# Nanobody substitutions against an Acorus 3'-5' exonuclease domain-containing protein

Target, a 3'-5' exonuclease domain-containing protein from Acorus: MTDPSRITIERLSDYTFTVQFFNDAHITTTVTTTDDVVTEWVNHVFFIQQCHGSRLIVGLDIDWRPKINGHQDKSVAMFKLCVGDLCLVFRFLPHRNLPNALFNLLSSRQFIFVGVWNNGDYEELFLNYQIRMLNAYDLRMVAVEKSGRGEMLGMLLTGLAREVLGREVEKPRGLRHAMWEHMSLNVEQIMYACVDAFLVLQIGRQLL

Starting nanobody, numbered sequentially along the chain: EVQLVESGGGLVQAGGSLRLSCVASGITLSRDLLAWYRQPPGNERDWVATIYKDLTGYADSVKGRFTVSRDNAKNTLYLQMNSLEPEDTATYYCWDNNRYIWGQGTLVTVSS

Here is the predicted structure of the unmutated complex.
Amino acid sequence: MTDPSRITIERLSDYTFTVQFFNDAHITTTVTTTDDVVTEWVNHVFFIQQCHGSRLIVGLDIDWRPKINGHQDKSVAMFKLCVGDLCLVFRFLPHRNLPNALFNLLSSRQFIFVGVWNNGDYEELFLNYQIRMLNAYDLRMVAVEKSGRGEMLGMLLTGLAREVLGREVEKPRGLRHAMWEHMSLNVEQIMYACVDAFLVLQIGRQLL
Amino acid sequence: EVQLVESGGGLVQAGGSLRLSCVASGITLSRDLLAWYRQPPGNERDWVATIYKDLTGYADSVKGRFTVSRDNAKNTLYLQMNSLEPEDTATYYCWDNNRYIWGQGTLVTVSS
């Protein structure tokens, strides 16, 4: 029996993996904490966009750190981006500047950014990083607009994937606990980080 | 402090060739995504060619006639323009996508 949610992962190099979402795509996933690796990934994306000639849709999923003491600015723990069959999983360590290449990508009118932004992600990116995404869509809002179903505004990514794509994705319990703060991502964490950004992209492509 | 300086423009007859250069100072170009753009008189700035590592891409209007290249030892971006047409008349600009900087431009005029 074929499991439509079967996902596999294979390491290609020190920071590159292939994630296969059953029968749909081979996603080349770059996983890093290093600004230079992010810059190289972003440069490749800009090259593809420029040769394509029109705006590309990028799935953007963000893991935010919990606030400590209630008065600290919100910070990103991890950026997850997917464009075409390329994915970036960038663990953004505390007290580091955002790489200029990533700021330029997120601020570029050459891309359309889509997300399931239950955490006020659009506003928080501006407040904390001065990032203004010029062409950005919260897929919950787009789904409501297209369907007339107001309850879709409250859905999480897995709910939208089910309703829009007809896809069920089960994540292990506890996958998100504290794993960003103190340890490298394991293979399962990388796999589901890629799946998150990929699903966001696919929902965006379906609705836009 | 950081500058891109184009040169090599001029007047040329249709069918002729020119090579444009873009020399960088204050930065190293070797790892950057670099591009050529052009602005025809009275028009918007148009993409011409892009180079990143050994990948190159071209606008349809110049494909097969123009070649972008880079000399890392000289920190210089090049655009070889062959089989020039009057429609290629424009001010040509180099651009560093990583640093968001433009050169000053060099004028190419192709007479019929």

All structures and binding outcomes here were predicted by computation, and none was measured in an assay.

(1) The first candidate combined D32N, G57A and N97R. In the starting nanobody, D32 had no stable target contact, G57 grazed target F47 and C51, and N97 lay against target F46. Predicted binding was far worse. No reliable pose emerged, so although arginine may have been too large beside F46, no single substitution could be blamed.

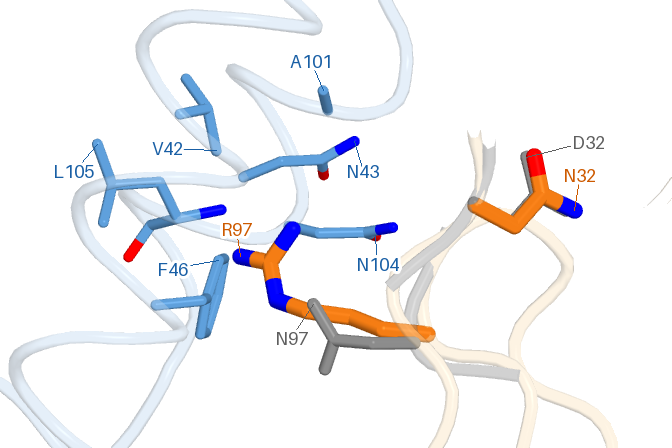
N97R and D32N are overlaid on the parent's pose near target N43, F46 and N104, with old side chains gray, new ones orange and target residues blue. The close-ups each come from a single predicted structure, whose polar contacts are dashed; the text counts only contacts that most of the models share.

(2) Next came A35K, Y52R and N98Y. A35 had no regular partner, Y52 in CDR2 rested on target N43 and H44 and hydrogen-bonded to the target's E40 backbone, and N98 in CDR3 hydrogen-bonded to N43. This candidate was predicted to bind far worse. It could not be placed with confidence, perhaps because two partners of N43 had changed at once.

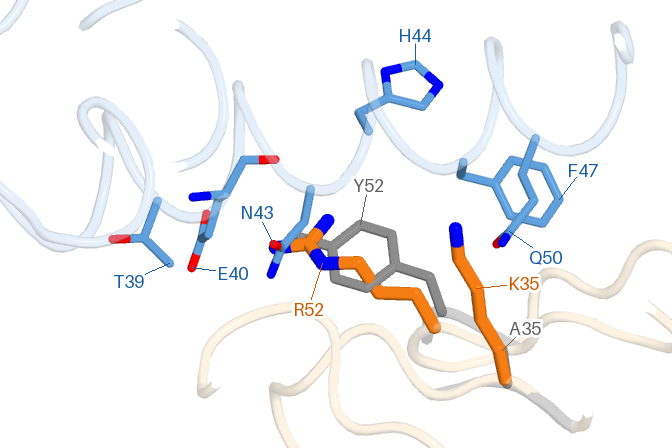
Y52R and A35K are overlaid on the parent's pose near target E40, N43, H44 and Q50.

(3) D32Y, Y52E and L55F altered the unengaged D32, the tyrosine over target N43 and H44, and a leucine against target F47. The prediction was for much worse binding. Without a dependable pose, the effects of losing one ring and adding two could not be separated.

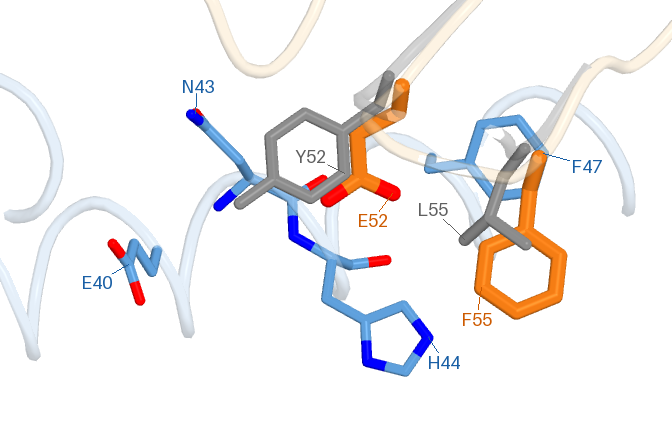
Y52E and L55F are superimposed on the parent's pose beside target E40, N43, H44 and F47.

(4) A35Q, Y52D and L55Y replaced the same two CDR2 contact residues, along with an alanine that made no lasting contact. Binding was again predicted to be far worse, and the starting nanobody remained the parent sequence. The modelled complex was too uncertain to supply a reason.

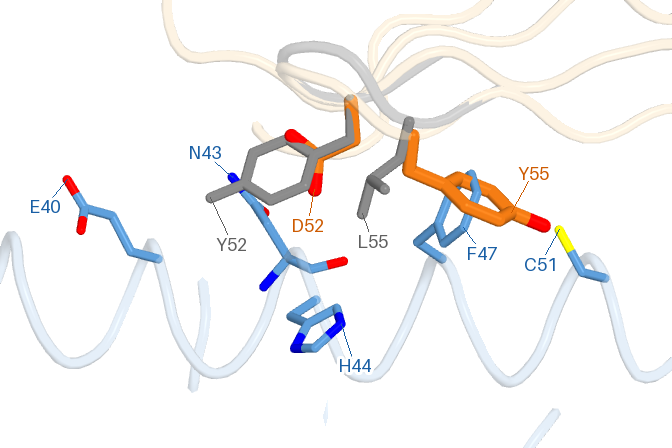
Y52D and L55Y are laid onto the parent's pose beside target E40, N43, H44 and F47.

(5) Y100L exchanged the CDR3 tyrosine that leaned on target N104 for a smaller, aliphatic residue. The candidate was predicted to bind better and became the parent sequence. Leucine kept the N104 contact, while framework Y37 lost its hydrogen bond to target Q50. Leucine may have fitted more comfortably, but the contacts did not explain the gain.

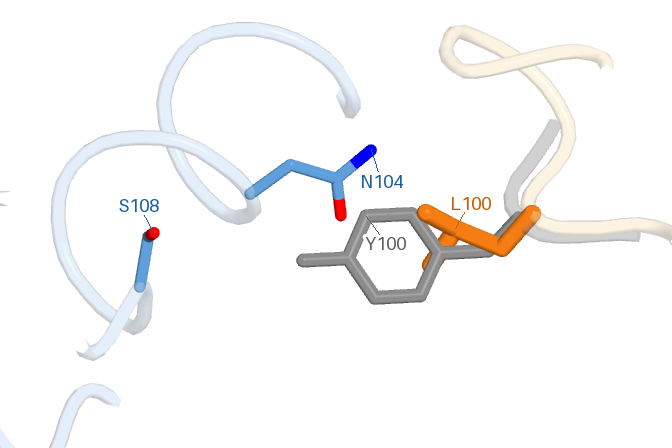
Y100L is shown with target N104 and S108.

(6) L55E, T56V and N97Q came together. L55 had packed against target F47, T56 had only brushed it, and N97 had rested on target F46. Predicted binding was better, and all three were carried forward. Each new residue kept its predecessor's contact, and Q97 added a hydrogen bond to target Q50. Glutamine's longer reach plausibly helped, though its contribution was not isolated.

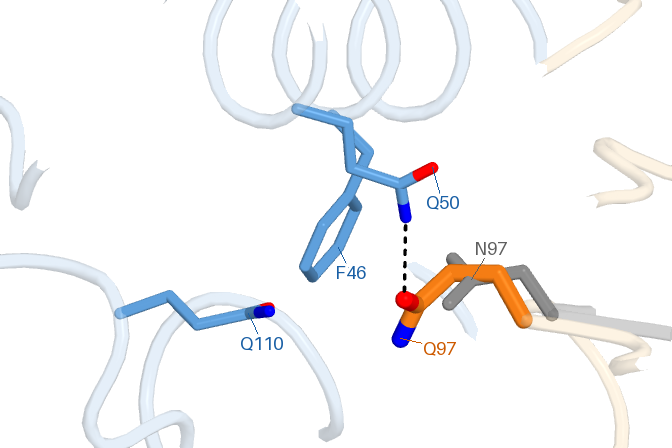
N97Q is shown with target F46, Q50 and Q110.

(7) N98S shortened a residue that hydrogen-bonded to target N43 and by now also made a backbone hydrogen bond with target N104. The candidate was predicted to bind far worse. Serine held on to N43, but the N104 bond disappeared, as did the backbone bond between binder R31 and N43. The asparagine amide probably supported a local network that a short hydroxyl side chain could not.

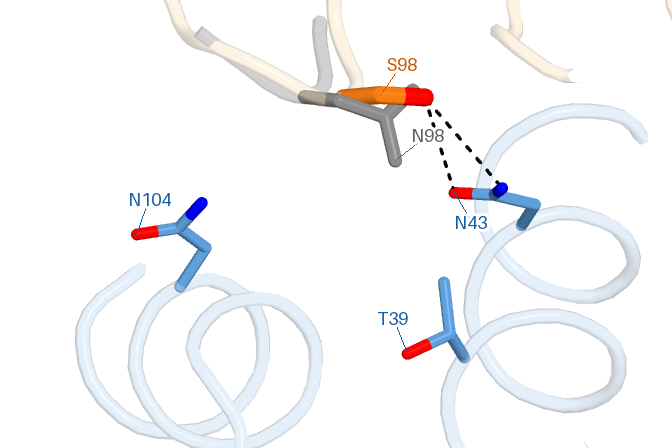
N98S appears among target T39, N43 and N104.

(8) This candidate combined V56A, G57A and the reversion L100Y. V56 and G57 had skimmed target F47, G57 also target C51, and L100 had lain against target N104. Far worse binding was predicted. Y100 still met N104 and A57 now pressed on F47 and C51, but binder W47 lost C51, K53 lost its salt bridge to target E40, and R31 lost its bond to target N43. The added methyl at 57 may have wedged the surfaces apart, though undoing Y100L probably cost something too.

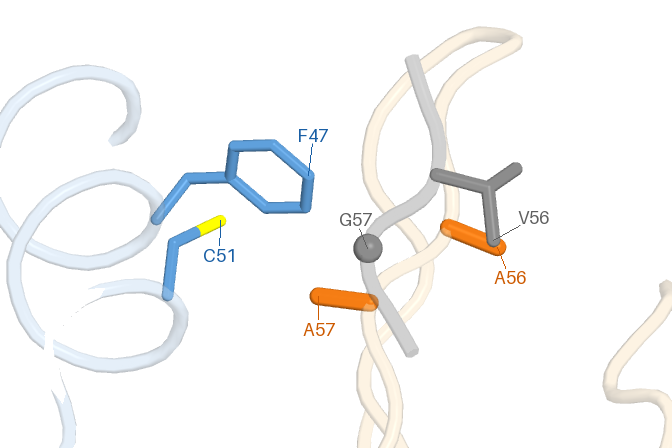
G57A and V56A are shown beside target F47 and C51.

(9) W95L replaced a CDR3 tryptophan that had no persistent contact with the target. The candidate was predicted to bind much worse. Leucine made no such contact either. Although binder Y52 regained its earlier bond to the target's E40 backbone, Q97 came away from target F46 and L100 from target N104, suggesting that the tryptophan braced the loop.

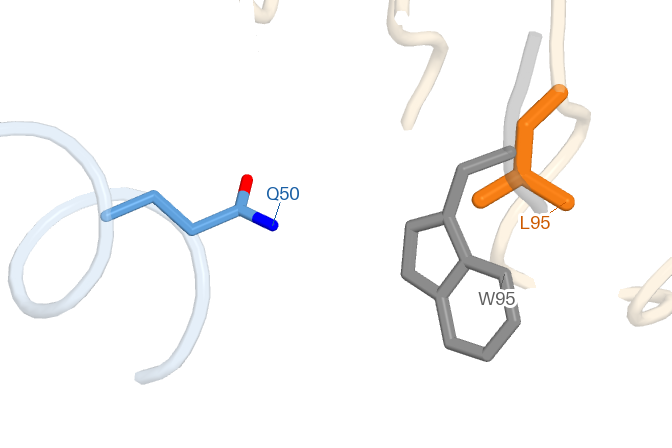
W95L is shown with target Q50.

(10) Y52I put a branched hydrocarbon in place of the ring lying on target N43 and H44. Predicted binding was worse. Isoleucine kept N43 but traded H44 for target F47. A wholly nonpolar residue may have suited this partly polar patch poorly, especially with no new partner for H44.

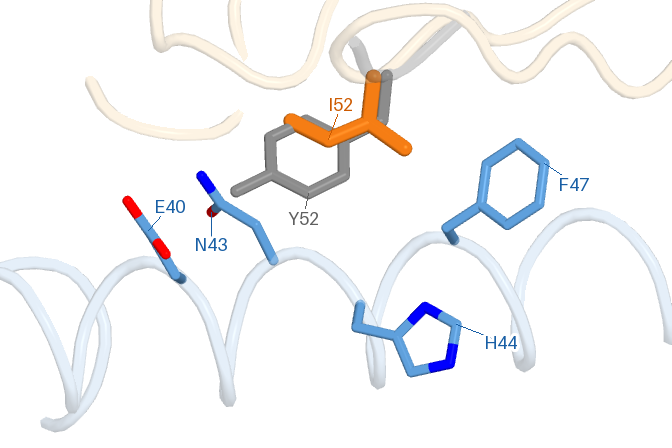
Y52I appears with target E40, N43, H44 and F47.

(11) Y52D, E55M and W95Y changed the tyrosine on target N43 and H44, the glutamate on target F47, and the tryptophan outside the contact surface. This candidate was predicted to bind worse. D52 sat against N43 and F47, M55 against H44 and F47, and binder K53 gained packing with target E40. The added contacts apparently did not offset moving the negative charge or shrinking residue 95, effects that could not be told apart.

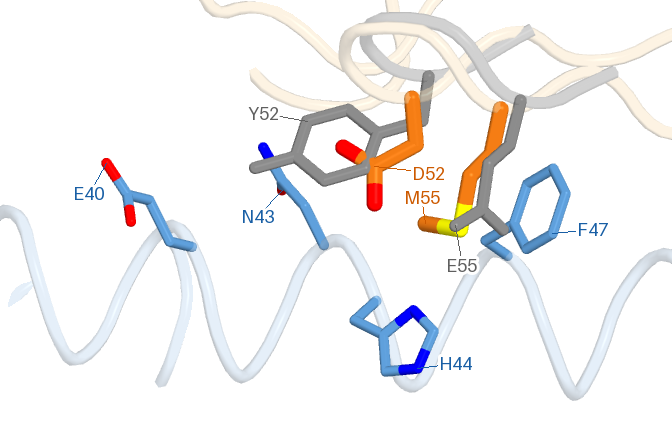
Y52D and E55M are shown with target E40, N43, H44 and F47.

(12) E55I removed the charge from a residue resting on target F47. The candidate was predicted to bind far worse. Isoleucine still touched F47, so the contacts offered no explanation. The position may have preferred a long, flexible acid to a side chain branching close to the backbone.

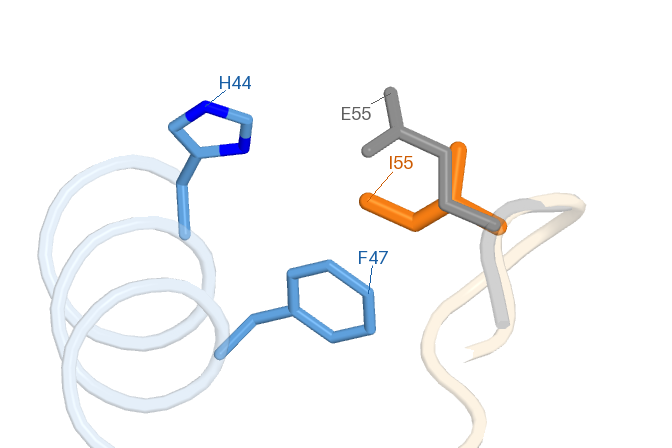
E55I is shown beside target H44 and F47.

(13) R31P, L33F and K53F followed. R31 had made a backbone hydrogen bond with target N43, L33 had nestled among target N43, F46 and F47, and K53 had formed a salt bridge with target E40. Much worse binding was predicted. P31 and F53 both disengaged, while F33 kept leucine's partners. New binder-to-target contacts arose (D32 to N43, W47 to Q50, L100 to N100) as others vanished (W47 to C51, Q97 to F46, N98 to N104). Losing both basic residues was a likely cost, and the larger ring at 33 may have added strain.

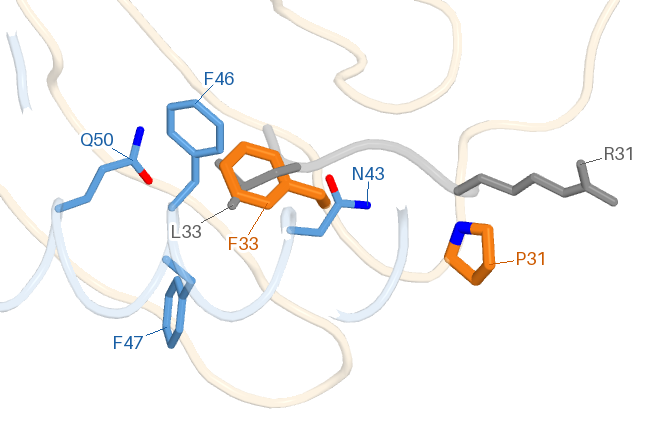
L33F and R31P appear with target N43, F46, F47 and Q50.

(14) D32N, Y52N and R99N introduced three asparagines. Of the old residues, only Y52 had consistently touched the target, at N43 and H44. The candidate was predicted to bind better and became the parent sequence. N52 lay against target N43 and F47, N32 lightly touched N43, N99 stayed unengaged, and binder E55 gained a hydrogen bond to H44. Isoleucine and aspartate at 52 had packed similarly without that bond appearing, so a small neutral amide may have helped E55 reach the histidine. The two charge removals could also have contributed.

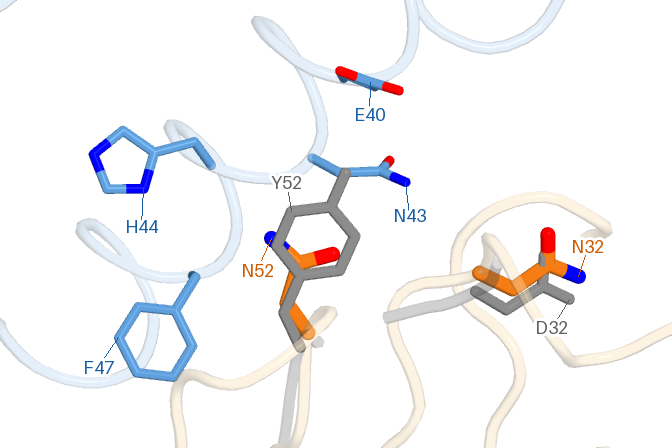
Y52N and D32N are shown with target E40, N43, H44 and F47.

(15) E55Q, G57L and N98K were made together. E55 had engaged target H44 and F47, G57 had grazed target F47 and C51, and N98 had linked target N43 and N104. Predicted binding was far worse. No trustworthy pose was found, leaving crowding at 57 and disrupted hydrogen bonds at 55 or 98 as possible causes.

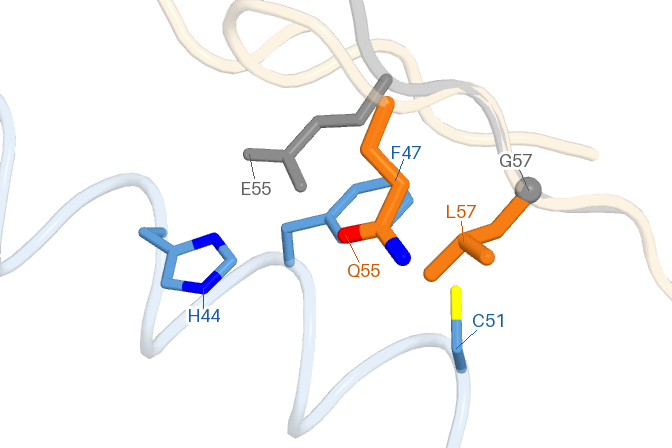
E55Q and G57L are overlaid on the parent's pose near target H44, F47 and C51.

(16) E55N shortened and neutralized the glutamate that hydrogen-bonded to target H44 and lay along target F47. The candidate was predicted to bind far worse. Asparagine retained F47 but lost the H44 bond, and the nanobody shifted on the target. Glutamate's reach, its charge or both probably mattered.

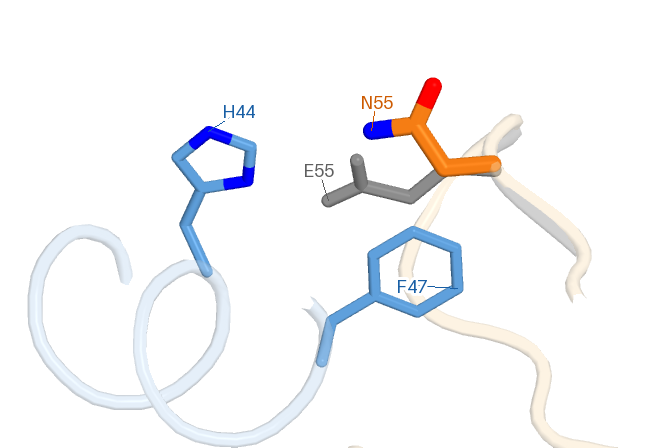
E55N appears beside target H44 and F47.

The best design was candidate 14, which carried D32N, Y52N, L55E, T56V, N97Q, R99N and Y100L. It was predicted to bind far better than the starting nanobody, with a confidently modelled interface.

Final sequence: EVQLVESGGGLVQAGGSLRLSCVASGITLSRNLLAWYRQPPGNERDWVATINKDEVGYADSVKGRFTVSRDNAKNTLYLQMNSLEPEDTATYYCWDQNNLIWGQGTLVTVSS

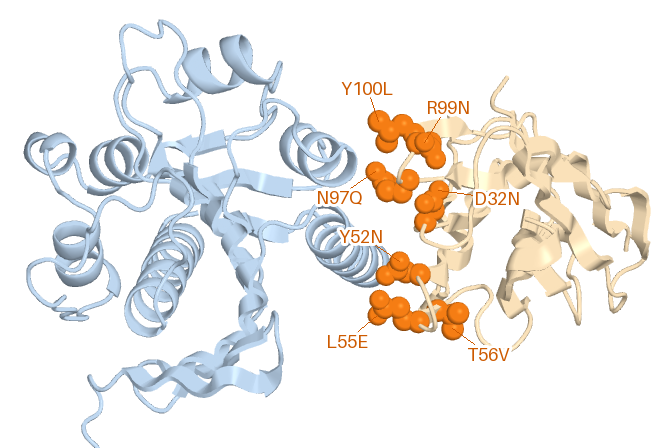
The final complex is shown with the target pale blue, the binder pale orange and side chains that differ from the start as orange spheres.

The predictions favored a binder that covered the hydrophobic center of this helical surface and paired with the polar residues around it. Binder L33, T50, N52, E55 and Q97 enclosed target F46 and F47, with aromatic framework residues Y37 at target Q50 and W47 at Q50 and C51. Basic R31 and K53 formed salt bridges with target D36 and E40, respectively. Single substitutions gave the clearest preferences: glutamate at 55, which reached target H44; asparagine at 98, linking target N43 and N104; leucine over tyrosine at 100; and tryptophan at 95, probably as loop support. Neutral amides at 52 and 97 were favored only within combinations.

The predictions argued against isoleucine at 52 or 55, shorter residues at 55 or 98, and a smaller residue at 95. Less directly, since other substitutions came along, they also discouraged enlarging G57 or removing the positive charges at 31 and 53.